The target is elongation factor P from Candidatus Berkelbacteria.

Target sequence: MFSIASLKPGIKILVDNIPFEVLEAHHSKMARSVGQTQTKFKNLLNNSVISKVFSGNITLEPADIFYKKSQFLYCDSDNFIFMDPKTFEQIEIANEKILDKKKWLREEQEVDLMFWENQAIGINLPAKITLKVKEALPGVKGDRQSAGTKKITLETGAQIDAPLFIKTGDKVLINTELNQYIKRI

Starting minibinder: MTEKEKEILRIEKNFLETLKEYLERIIRIAKEAEKEKSKKRKKELEEEVETRKGPVAAHIEQFPEVIEEML

Folding the sequences together gives this model.
Amino acid sequence: MFSIASLKPGIKILVDNIPFEVLEAHHSKMARSVGQTQTKFKNLLNNSVISKVFSGNITLEPADIFYKKSQFLYCDSDNFIFMDPKTFEQIEIANEKILDKKKWLREEQEVDLMFWENQAIGINLPAKITLKVKEALPGVKGDRQSAGTKKITLETGAQIDAPLFIKTGDKVLINTELNQYIKRI
Amino acid sequence: MTEKEKEILRIEKNFLETLKEYLERIIRIAKEAEKEKSKKRKKELEEEVETRKGPVAAHIEQFPEVIEEML
Repeated sequence: MFSIASLKPGIKILVDNIPFEVLEAHHSKMARSVGQTQTKFKNLLNNSVISKVFSGNITLEPADIFYKKSQFLYCDSDNFIFMDPKTFEQIEIANEKILDKKKWLREEQEVDLMFWENQAIGINLPAKITLKVKEALPGVKGDRQSAGTKKITLETGAQIDAPLFIKTGDKVLINTELNQYIKRI
Repeated sequence: MTEKEKEILRIEKNFLETLKEYLERIIRIAKEAEKEKSKKRKKELEEEVETRKGPVAAHIEQFPEVIEEML
């Protein structure tokens, strides 16, 4: 059980039999008043975000979320297929639960599968991954204002800004949370 | 047959199914490369075959490690 005042980002809670992740929680209390907590939650089943204000000190049930290491194998018309590296069992997750992360998934990518009530409901990607550059056009004109970055296309289809020296075929380290180039490998 | 022995057989079955899938994909791509008329496209397909050999080798290497930890 979680007190509403103790919520912080990353906590998993159960509301009306739906698992949520706390994204933000801001508690305020004035003397002689009932405290208020402004929250933002991510619905872990559909990835929607809601905001809610709670009055008083309510308690919330924890959501029993666990993660298993896995490896992305392939996708088909309906599902993304992953493999448990210890049992080699294949696990399917419906395409709509992965679509927002598809742009980062290369075959063989290690991910954590998110489980709730013994069902795989999503994935967590590593914050940093390495991908090969599929297309990087030559840098733009020698304008000093343009000496920063250019768009590149990664092997998975994702597009990001990268330094002008990056070439097709390079391997680059990417921050998947910020959608940013980190360095060349 | 013990429960551990049954689990090892399940793991072996799963391992072999994934290995079969990896190899079938490589064979399909290699056959496409043999039929391809474009020199550029053919080279791309041949490079993909080589790249996909890595996952096969890694998969084969992993199996004895998993079995050893169970014994």

Every structure and binding outcome described here is a computational prediction, not a measurement.

The first candidate is Q62V, in binder helix 2, and there is reason to expect that it leaves binding about as strong as before. The glutamine hydrogen-bonds to the backbone of target P85 and rests against both P85 and F88 in a target loop. Valine keeps only the F88 contact, which suggests the hydrogen bond is dispensable here. The starting sequence remains the working design.

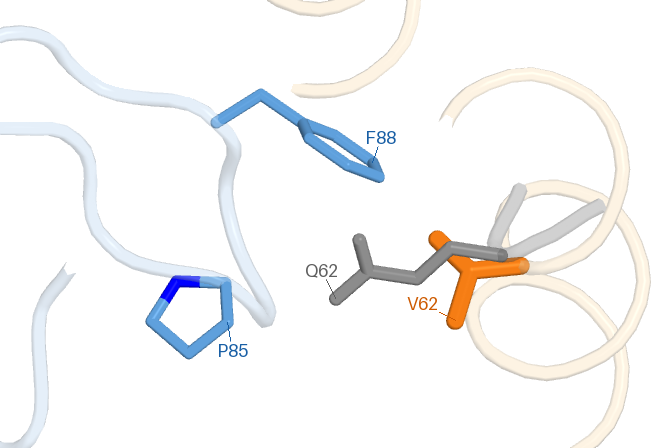
Q62V beside target P85 and F88, with the old side chain in gray, the new one in orange and target residues in blue. Dashes in these pictures mark polar contacts in a single prediction; the text counts only contacts that most of the models share.

Should F15K be made in helix 1, recognition of the target is predicted to deteriorate sharply. Binder F15 lies against target F88, whereas the lysine variant cannot be placed reliably on the target. Trading an aromatic ring for a charge probably spoils a hydrophobic contact. The swap is dropped.

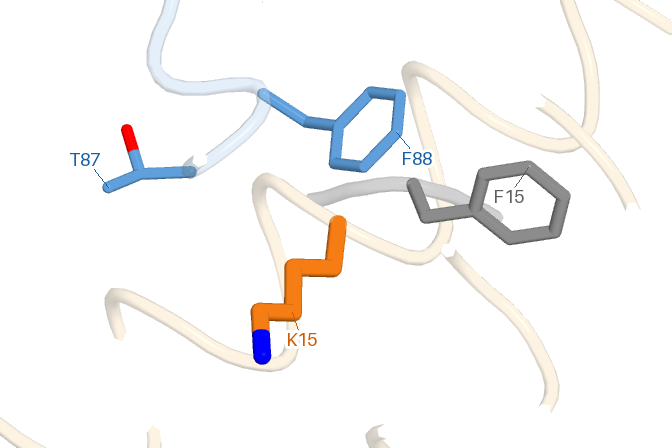
F15K with target T87 and F88.

Under F63Q, in helix 2, the computed affinity moves downward. This phenylalanine also touches target F88, and with glutamine the binding arrangement becomes uncertain. A polar amide is presumably a poorer neighbor for the target's ring, and the working design keeps F63.

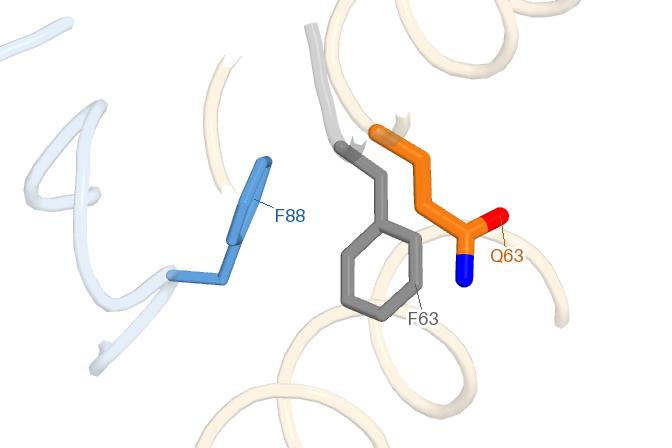
F63Q with target F88.

There is reason to expect that P55A, in helix 2, makes binding neither stronger nor weaker. Proline sits against target E108, which alanine only grazes, so the original contact seems to contribute little. The swap is not adopted.

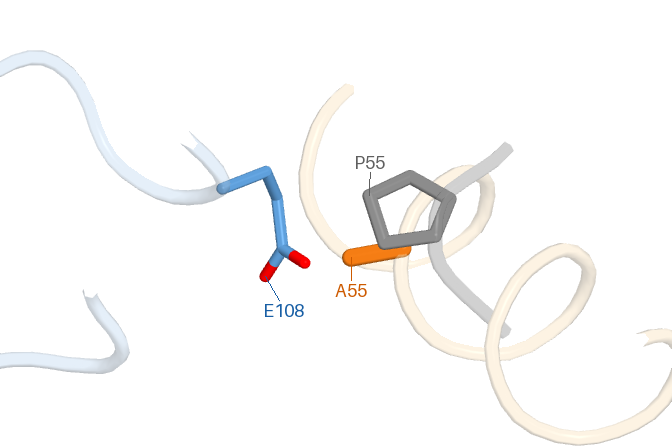
P55A with target E108.

Should F15V be made in helix 1, modelled recognition falls steeply, and no dependable bound structure emerges. Valine is nonpolar but short and branched, so hydrophobicity alone appears unable to replace the ring that meets target F88. The binder retains F15.

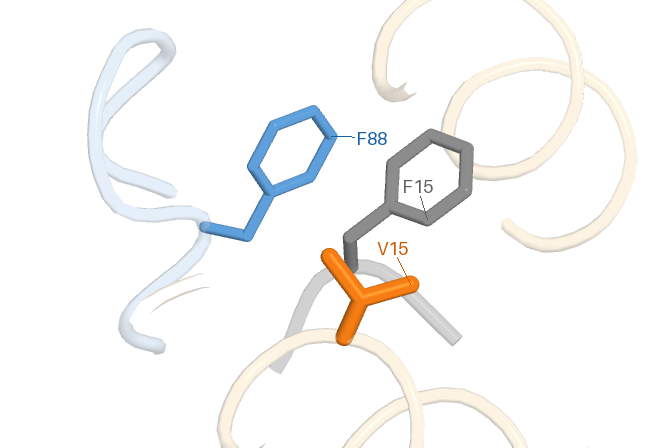
F15V with target F88.

Under F15Y, the predicted affinity declines. Tyrosine preserves the ring that faces target F88, yet this candidate has no clear placement on the target. Its hydroxyl may be awkward to accommodate there, though no contacts are available to confirm this. The working design is unchanged.

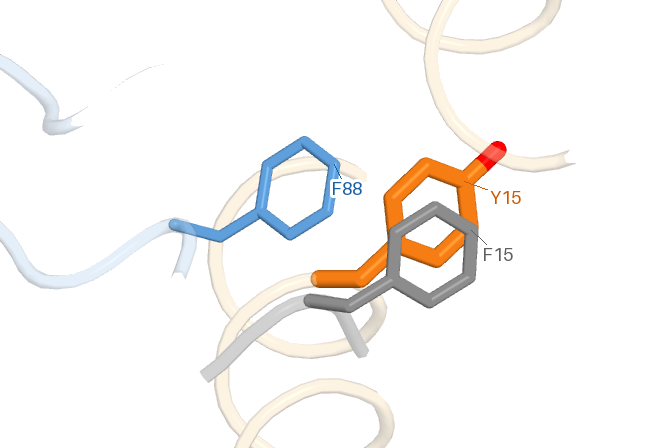
F15Y with target F88.

There is reason to expect that P55W, in helix 2, makes binding much stronger. Where proline reaches only target E108, tryptophan lies against both E107 and E108, and binder Y22 gains a hydrogen bond to target Q71. The broad indole plausibly covers the nonpolar stems of the glutamates and helps seat the neighboring helix. Since alanine makes little difference, simply removing a helical proline is an unlikely explanation. P55W joins the working design.

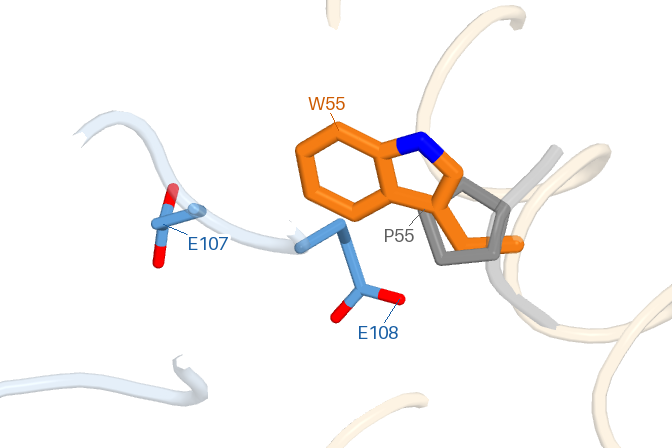
P55W with target E107 and E108.

Should E21L be made in helix 1, recognition is expected to continue largely unaltered. Leucine exchanges a hydrogen bond to target Q90 for packing against target L73 and Y74, while binder R25 picks up contact with Y74 and a hydrogen bond to the L73 backbone. Binder T18 loses its bond to Q90, however, and binder V66 parts from target K86. The gains and losses seem to cancel, and E21 stays.

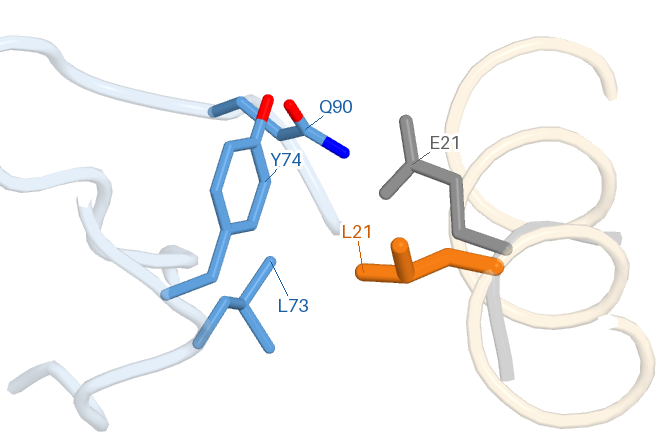
E21L with target L73, Y74 and Q90.

Under T18V, in helix 1, the modelled affinity moves upward. Threonine touches target M83 and hydrogen-bonds to target Q90; the similarly sized valine nestles among L73, M83 and Q90 on the target's strands. Binder E21 trades its Q90 bond for contact with target Y74, and binder H59 leaves M83. This largely hydrophobic patch apparently prefers a methyl group to a hydroxyl. T18V is carried forward alongside P55W.

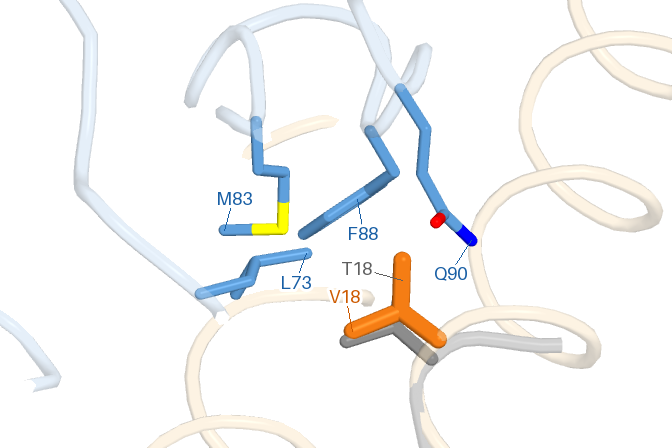
T18V with target L73, M83, F88 and Q90.

There is reason to expect that W55P, restoring the original helix 2 residue, makes binding much weaker. Proline still meets target E108 but no longer reaches E107. Binder Y22 also loses its hydrogen bonds to target Q71 and E108, along with its packing against E108. This supports the idea that tryptophan helps position Y22, and W55 is kept.

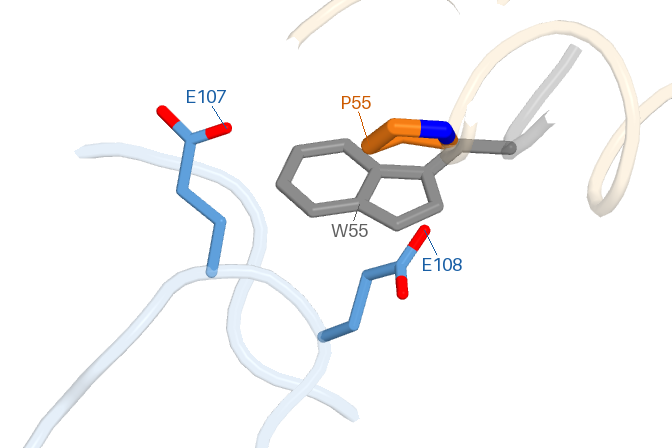
W55P with target E107 and E108.

Should R25Y be made in helix 1, predicted recognition deteriorates greatly. In the working design, the arginine leans on target Y74, but tyrosine finds no lasting partner. Binder E21 regains its hydrogen bond to target Q90 while leaving Y74, binder V18 separates from target L73, and binder Y22 loses its bond to target Q71. A rigid ring may be unable to follow arginine's flexible reach, and losing a positive charge near an acidic patch could also matter. R25 remains.

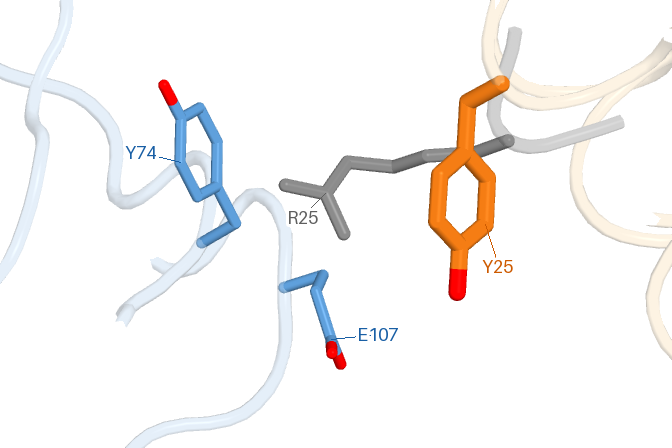
R25Y with target Y74 and E107.

Under I11Q, in helix 1, the computed affinity drops a long way. Isoleucine contacts target T87 and F88, while glutamine keeps only T87. Hydrogen bonds from binder Y22 to target Q71 and from binder Q62 to the target P85 backbone also disappear. Nonpolar cover for F88 again looks important, and the candidate is set aside.

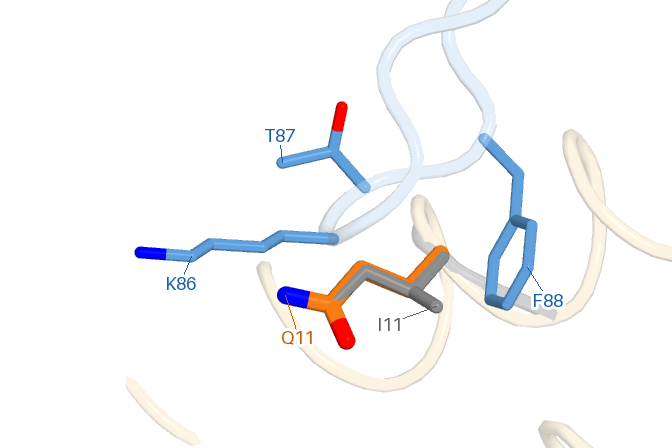
I11Q with target K86, T87 and F88.

There is reason to expect that E69H, near the end of helix 2, makes binding weaker. Neither residue touches the target consistently, although binder Y22 and Q62 lose their respective hydrogen bonds to target Q71 and P85. Direct contacts do not explain this result; a loss of longer-range attraction to target K86 is one possibility. The working design keeps E69.

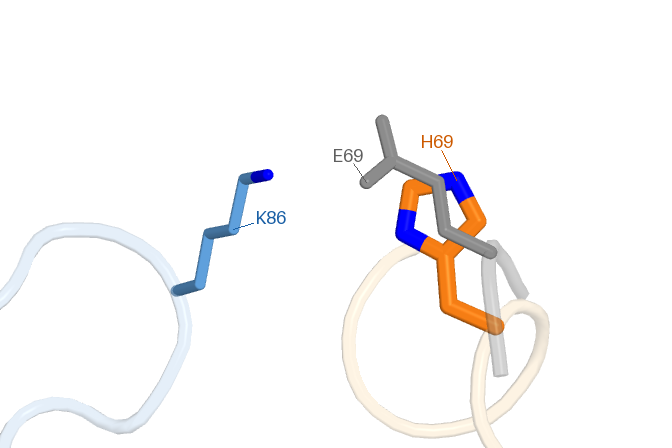
E69H with target K86.

Should F15W be made in helix 1, modelled recognition stays about the same. Tryptophan rests against target F88 just as phenylalanine does. Taken with the other swaps here, this suggests a need for a large, mostly nonpolar ring without tyrosine's hydroxyl. With no clear gain, F15 stays.

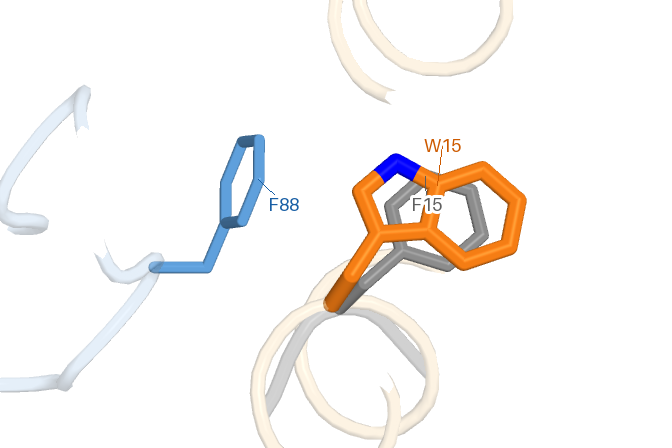
F15W with target F88.

Under N14H, in helix 1, the predicted affinity falls sharply. Asparagine hydrogen-bonds to the backbone of target T87 and fits against target F88 and E89. The histidine variant gives no trustworthy binding arrangement, perhaps because its bulkier ring cannot make that bond in the same space. The swap is discarded.

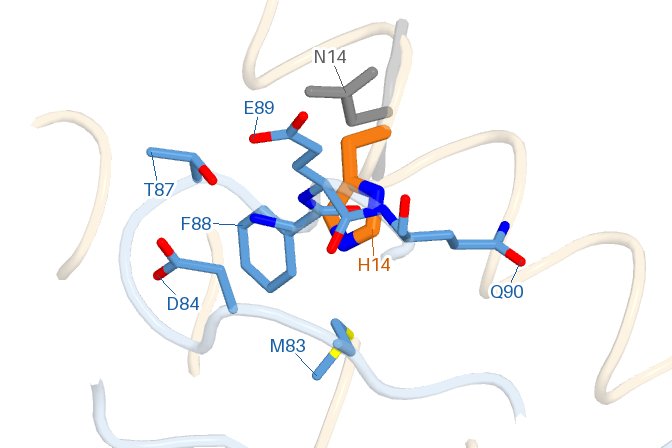
N14H laid onto the working design's pose, with target M83, D84, T87, F88, E89 and Q90.

The best design overall carries T18V+P55W and is predicted to bind much more strongly than the starting minibinder.

Final sequence: MTEKEKEILRIEKNFLEVLKEYLERIIRIAKEAEKEKSKKRKKELEEEVETRKGWVAAHIEQFPEVIEEML

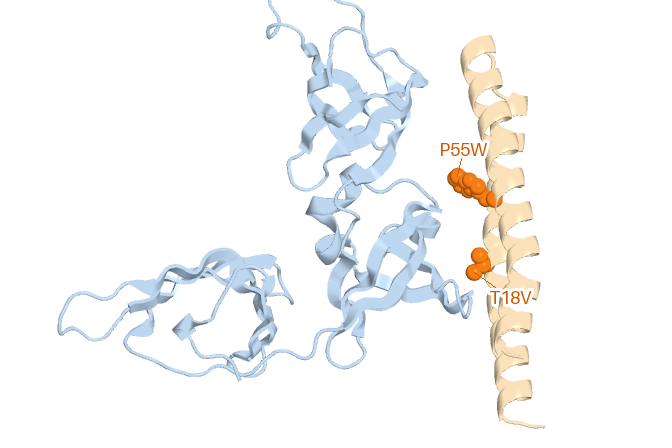
The final complex, with the target in pale blue, the binder in pale orange and the side chains changed by T18V+P55W as orange spheres.

The predictions favor a binder that surrounds target F88 with nonpolar side chains: isoleucine at binder position 11, phenylalanine or tryptophan at 15 and, judging from the starting design, phenylalanine at 63. Beside them, they favor a compact asparagine at 14 that bonds to the target loop's backbone. On the target's strands, they favor a small hydrophobic residue at binder position 18 against L73 and M83, and arginine at 25 against Y74. Target E107 and E108 are best served by a broad tryptophan at 55, with binder Y22 hydrogen-bonding nearby.

Binder positions 21 and 62 tolerate the nonpolar swaps tried, while glutamate is preferred over histidine at 69 despite making no stable contact. The predictions argue against glutamine at 11 or 63, histidine at 14, lysine, valine or tyrosine at 15, tyrosine at 25, and a small side chain at 55.